Researcher: The site on this target, a cupin type-2 domain-containing protein from Alphaproteobacteria, mixes hydrophobic side chains with charged residues, histidines and exposed backbone. A binder has to cover nonpolar surface while compensating any polar group it takes away from water. Ours is a nanobody, numbered sequentially along the chain, as is the target.

Target sequence: MHVTRFADAKPYDARRHHAMVGLQLQGGAESATEAFTCGLSHFLPGGGAEMSASAAEKLYIVVSGEVTVLTEAGTVTLGPLDSCHLAPGEARAIENRSNAVASMLVVLSKTRG

Starting nanobody: EVQLVESGGRLVRTGGSLRLSCAASGSKFIPVIRGWFRQAPGKEREVVALIYSRGGLRWHADFVKGRFTISRDNAKNTVYLQMNSLKPEDTAVYYCAAFYVYVSRMYWGQGTQVTVSS

The predicted pose of the binder on its target:
Amino acid sequence: MHVTRFADAKPYDARRHHAMVGLQLQGGAESATEAFTCGLSHFLPGGGAEMSASAAEKLYIVVSGEVTVLTEAGTVTLGPLDSCHLAPGEARAIENRSNAVASMLVVLSKTRG
Amino acid sequence: EVQLVESGGRLVRTGGSLRLSCAASGSKFIPVIRGWFRQAPGKEREVVALIYSRGGLRWHADFVKGRFTISRDNAKNTVYLQMNSLKPEDTAVYYCAAFYVYVSRMYWGQGTQVTVSS
């Protein structure tokens, strides 16, 4: 069992993101997870992520505020405790269209090497 | 309690320059992101420029690129916005902002008025 206390979580920035900071909760350098990583993303007002795809399967779970997710399948705005699934390779953009900080858990699959 | 105090807003002519300052107090920690937002009458608040504590990365909105530059002085716990080539559409209340990640809180200043005349 590995415990990450929130006060000890390491901040990170992500490529193709703006007005955003993440906290690494599990995986990466924090813990030796096998299947997935988990981070908490904070999007400042007007913050987001550019349209892009990755090999990771993704789960987004909004903790507070609202997050708009754009894909080829459509556009959805998620509020607290709403979640969505993104398939491996599915392109998406993220927008915080509100005037408040939006916070979202991000679970990413790890690829087998 | 975190407090942010903006200064430097005033009336300037089109093409003029202005430097805004924002001093922070009330926390021993440096915020992860600091920056400037603006709100014109009848419009939504919009992000202008940000500076990240990690690596000092700076970001500027497209509508101000090449004209505005964000900078900081960590010893004074102060962030600056240098505004050049000002246009009437830059007229707004400019707000300083700071995001403290471990308390998940964003703090706002009271705002400083910038007015750009023809």

Modeller: All structures and binding effects discussed here are predicted by computation, not measured at the bench. Each variant is compared with the reference, the best design so far, beginning with this one.

Researcher: What does Phe99Trp in CDR3 do?

Modeller: Predicted affinity decreases sharply. The binder's Phe99 sits against target Val21, His42, Leu44 and Val101. Tryptophan may be too bulky there, but the variant cannot be placed reliably on the target, so that is an inference.

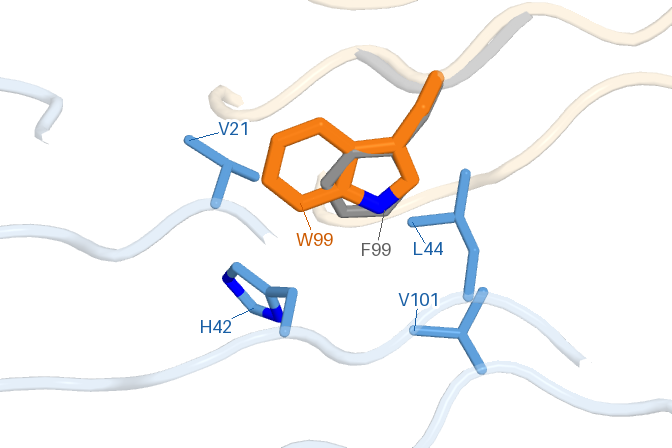
Phe99Trp overlaid on the reference pose, with the old side chain gray, the new one orange, and target Val21, His42, Leu44 and Val101 blue. The close-ups each come from a single predicted structure, whose polar contacts are dashed; the discussion ignores those that don't recur across predictions.

Researcher: And Tyr102Gln, in the same loop?

Modeller: It is predicted to impair binding severely. Tyr102 touches target Ala7 and Leu23 and hydrogen-bonds to the backbone of target Ala9. Glutamine can form hydrogen bonds but lacks the broad ring, which may be what matters. No dependable binding geometry emerges.

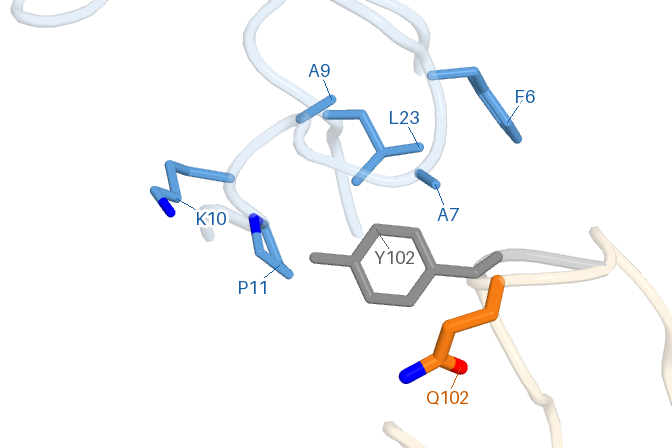
Tyr102Gln overlaid on the reference pose, near target Ala7, Ala9 and Leu23.

Researcher: What about Tyr102Leu?

Modeller: This is also predicted to be very harmful, and the pose is again uncertain. Leucine is hydrophobic but has neither ring nor hydroxyl. Together, these variants suggest that the spot suits tyrosine's combination of a flat surface and a polar tip.

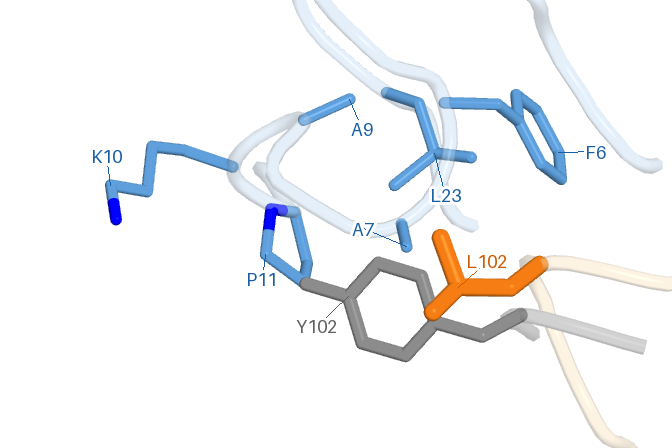
Tyr102Leu overlaid on the reference pose, near target Ala7, Ala9 and Leu23.

Researcher: How does Leu57Arg in CDR2 fare?

Modeller: Predicted affinity increases greatly, and this variant becomes the reference. Leu57 has no consistent partner, whereas arginine forms a salt bridge with Asp13 in a target loop. Pairing those opposite charges probably explains the gain, even though the binder's Arg54 loses its close contact with target Pro11.

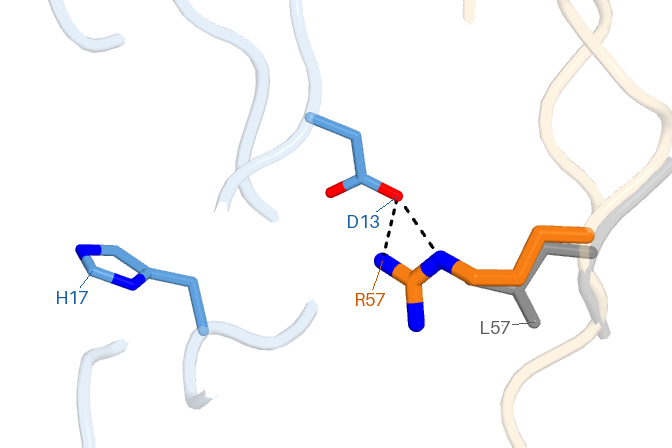
Leu57Arg with target Asp13 and His17.

Researcher: What happens with Arg54Leu, also in CDR2?

Modeller: It is predicted to improve binding and is carried forward. Arg54 only grazes target Pro11, while leucine rests against target Tyr12, plausibly a better match for a nonpolar side chain. Elsewhere, binder Ile33 gains contact with target Met20, and binder Arg57 adds a hydrogen bond to the backbone of target His17.

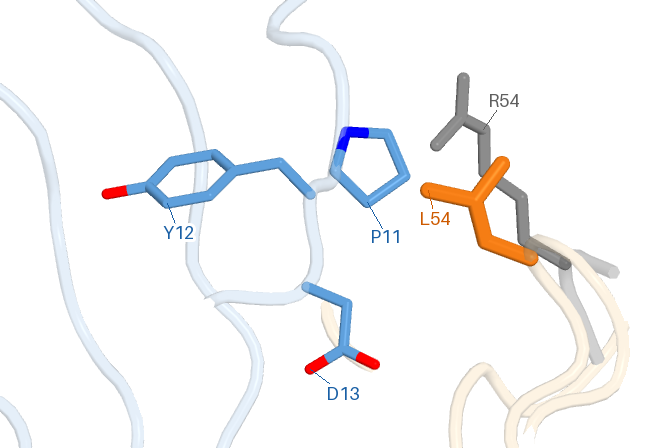
Arg54Leu with target Pro11, Tyr12 and Asp13.

Researcher: And Arg57Asn?

Modeller: Predicted affinity decreases. Asparagine hydrogen-bonds to target Asp13, but the salt bridge and the bond to the target's His17 backbone disappear, as does binder Ile33's contact with target Met20. A shorter, neutral side chain seems only a partial substitute, so arginine stays.

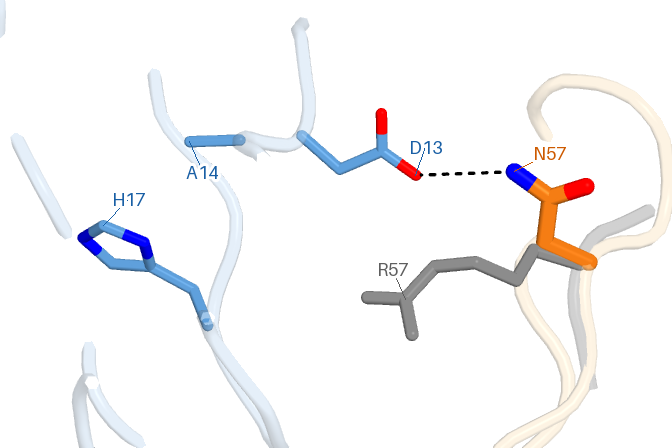
Arg57Asn with target Asp13, Ala14 and His17.

Researcher: What is the effect of Leu50Thr in CDR2?

Modeller: It is predicted to be harmless, with no clear gain, so the reference keeps leucine. Either residue touches target Ala19. Binder Tyr52 moves its hydrogen bond from the backbone of target Ala19 to that of Met20 and meets target Val21. Binder Val47 reaches target Gly46, while binder Leu54 leaves target Tyr12. These changes may roughly cancel.

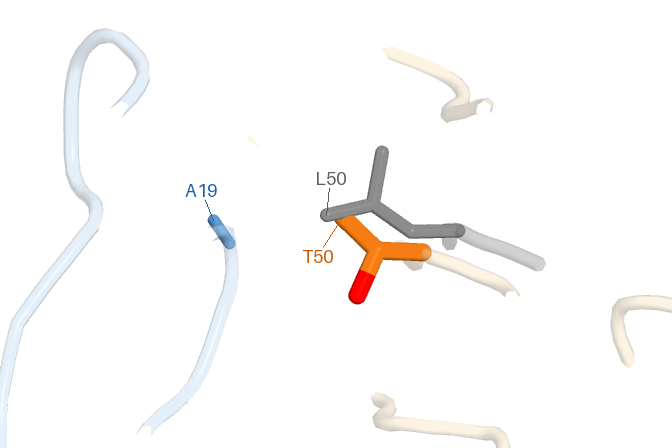
Leu50Thr with target Ala19.

Researcher: How about Phe99Asp?

Modeller: Predicted affinity decreases steeply, and the variant has no trustworthy placement. A short carboxylate replaces the ring that covers target Val21, His42, Leu44 and Val101. That would probably sacrifice hydrophobic contact and add the cost of stripping water from a charge.

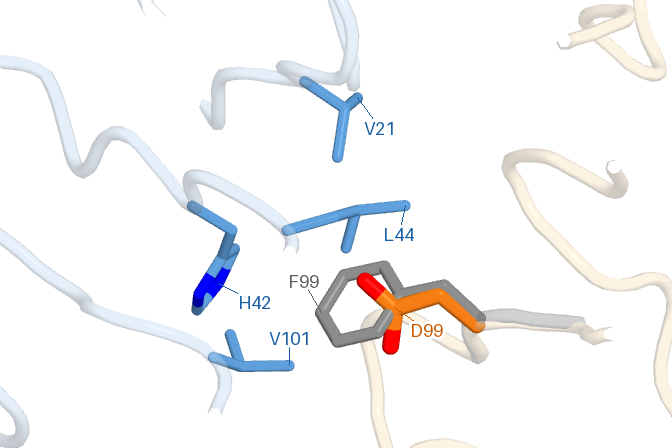
Phe99Asp overlaid on the reference pose, with target Val21, His42, Leu44 and Val101.

Researcher: What does Ile33Val do in CDR1?

Modeller: It is predicted to impair binding. Isoleucine spans target Met20, Val21 and Leu44; valine, a carbon smaller, keeps Val21 and Leu44 but misses Met20. Binder Tyr52 gains a hydrogen bond to that methionine's backbone, which apparently does not make up for the lost reach.

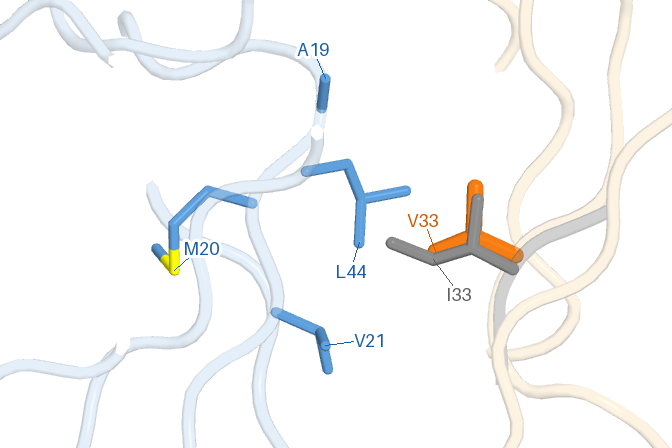
Ile33Val with target Met20, Val21 and Leu44.

Researcher: And Arg57Trp?

Modeller: That edit is predicted to be very harmful. Tryptophan has no positive charge to pair with target Asp13, and its rigid ring may not reach the target's His17 backbone as flexible arginine does. The modelled complex is too uncertain to show what it touches instead.

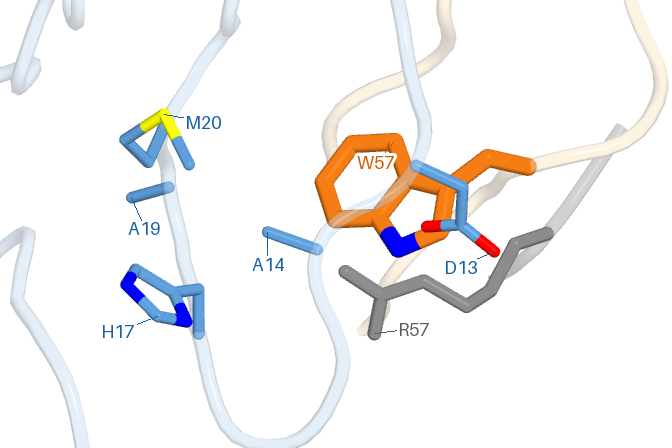
Arg57Trp with target Asp13, Ala14, His17, Ala19 and Met20.

Researcher: How does Val32Asp in CDR1 compare?

Modeller: Predicted affinity increases, and Asp32 joins the reference. Like valine, it lies against target Val21, so its own contacts do not explain the gain. The benefit may be indirect: binder Leu54 now touches target Asp13, binder Val101 meets target Val21, and binder Ser104 hydrogen-bonds to target His42.

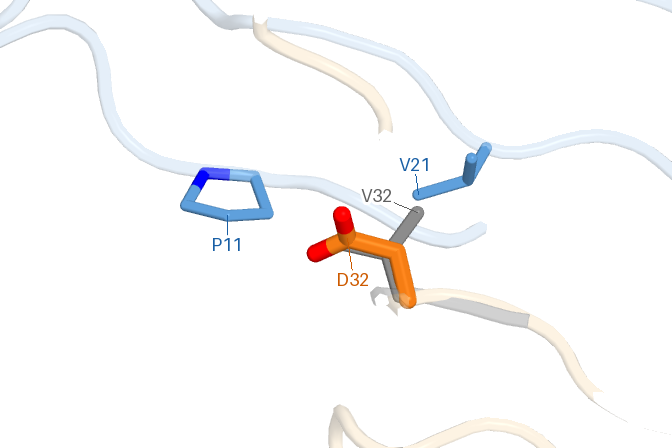
Val32Asp with target Pro11 and Val21.

Researcher: What does Phe99Trp do in this reference?

Modeller: It is again predicted to impair binding severely. Here tryptophan can be placed, touching target His42, Leu44 and Val101 but losing Val21. Binder Ser104 loses its bond to target His42, and binder Leu54 parts from target Pro11 and Asp13. The larger ring seems to unsettle the interface well beyond its own position.

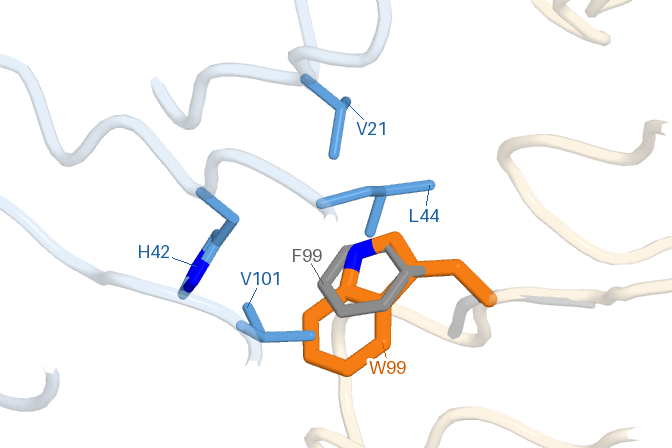
Phe99Trp with target Val21, His42, Leu44 and Val101.

Researcher: What about Ile33His?

Modeller: There is a large decrease in predicted affinity. Histidine keeps isoleucine's contacts with target Met20, Val21 and Leu44 and adds a hydrogen bond to the Met20 backbone. Binder Val47 gains target Gly46, while binder Leu54 loses target Pro11. The contacts hardly account for such a drop; burying a polar ring among hydrophobic side chains may cost more than the bond repays.

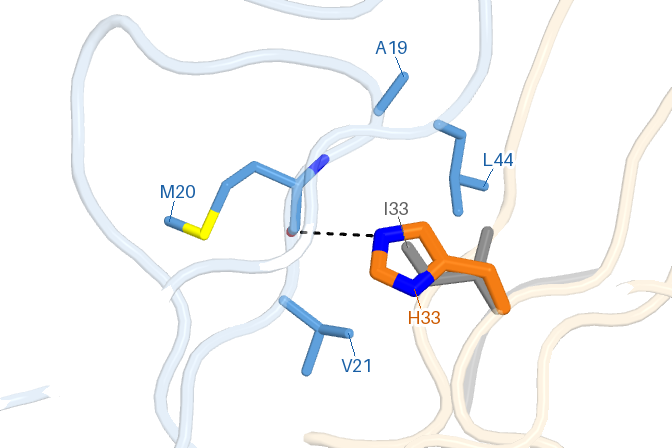
Ile33His with target Met20, Val21 and Leu44.

Researcher: And Asp32Tyr?

Modeller: It is predicted to be harmful, so aspartate stays. Tyrosine retains target Val21 and also reaches target Pro11, but binder Leu54 loses contact with target Asp13. The added bulk may disturb the neighbouring CDR2 loop.

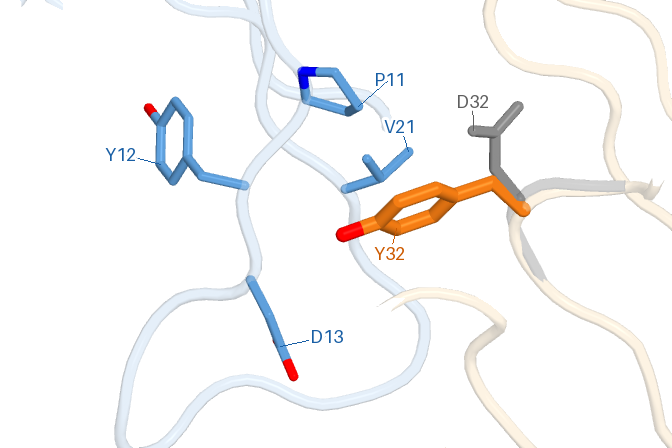
Asp32Tyr with target Pro11, Tyr12, Asp13 and Val21.

Researcher: What follows from Val101Asp in the binder's CDR3?

Modeller: Predicted affinity decreases greatly. Valine lies against Val21 and Leu23 on a target strand, and aspartate keeps only Leu23. Binder Ile33 also loses target Met20, and binder Leu54 loses target Pro11 and Asp13. A charge is probably a poor match for this nonpolar surface.

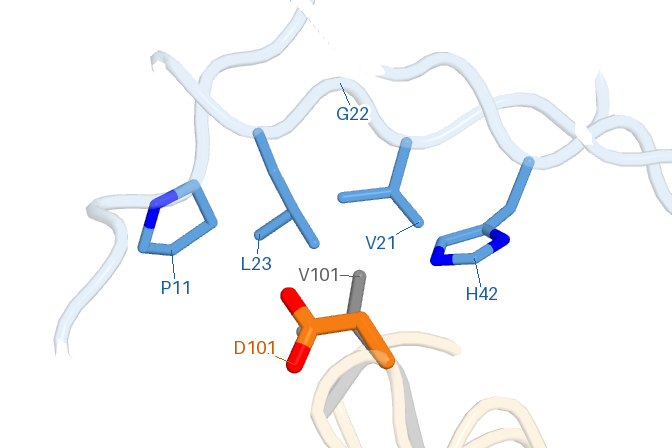
Binder Val101Asp with target Val21, Gly22, Leu23 and His42.

Researcher: And Val101Thr at the same position?

Modeller: It is predicted to impair binding, though less than aspartate. Threonine resembles valine in shape and still touches target Val21 and Leu23. However, binder Leu54 loses target Pro11 and Asp13, and binder Ser104 no longer bonds to target His42. Shape alone appears insufficient when a hydroxyl replaces a methyl group.

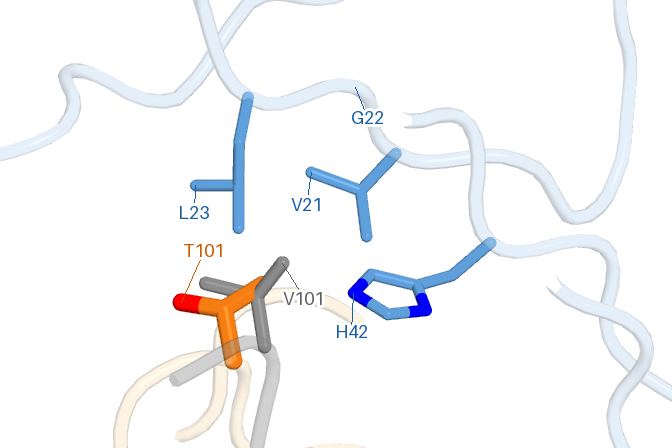
Binder Val101Thr with target Val21, Gly22, Leu23 and His42.

Researcher: How does Phe99Ile fare?

Modeller: It is predicted to be highly harmful. Isoleucine holds target Leu44 and Val101 but misses Val21 and His42. Binder Phe37 gains target Leu44, binder Tyr102 gains target Phe6, and target His42 bonds to the backbone of binder Val101 instead of to Ser104. Binder Leu54 also loses target Asp13. Hydrophobicity apparently cannot replace the span of the phenyl ring.

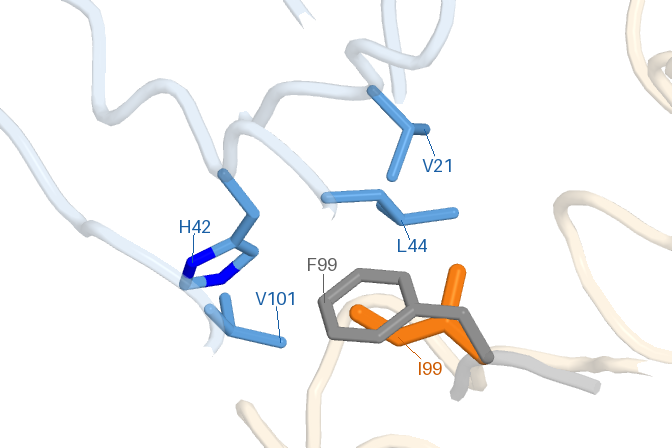
Phe99Ile with target Val21, His42, Leu44 and Val101.

Researcher: Which design is best overall?

Modeller: The one carrying Leu57Arg, Arg54Leu and Val32Asp. Its predicted binding is far better than the starting nanobody's, and its interface is modelled with confidence.

Final sequence: EVQLVESGGRLVRTGGSLRLSCAASGSKFIPDIRGWFRQAPGKEREVVALIYSLGGRRWHADFVKGRFTISRDNAKNTVYLQMNSLKPEDTAVYYCAAFYVYVSRMYWGQGTQVTVSS

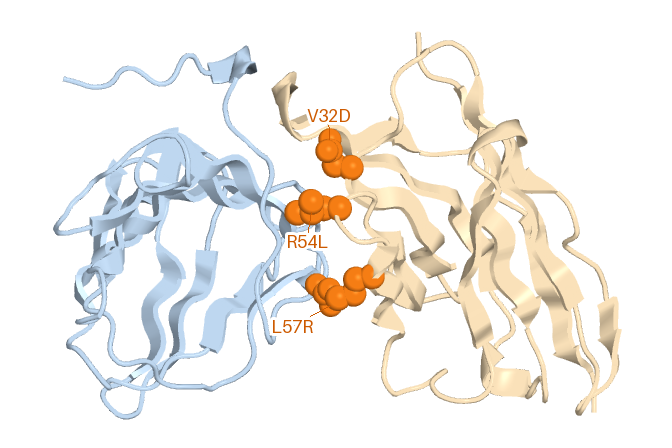
The whole final complex, with the target pale blue, the binder pale orange, and the side chains from Val32Asp, Arg54Leu and Leu57Arg as orange spheres.

Researcher: So what does this target want from a binder?

Modeller: The predictions favor closely fitted nonpolar side chains over target Val21, Leu23 and Leu44. On the binder, that means phenylalanine at 99, isoleucine at 33, valine at 101, and tyrosine at 102, which also bonds to the target backbone. Along the target loop around Asp13, they favor arginine at binder position 57 for the salt bridge and leucine at 54 for nonpolar contact. Binder position 32 does best with aspartate, for unclear reasons, while 50 accepts leucine or threonine.

They argue against giving up the charge at 57, enlarging or shrinking the side chain at 99, removing the ring at 102, shortening 33, or putting polar groups at 33, 99 or 101. An added contact or hydrogen bond is not enough to favor an edit: the side chain must also suit its surroundings in size and polarity.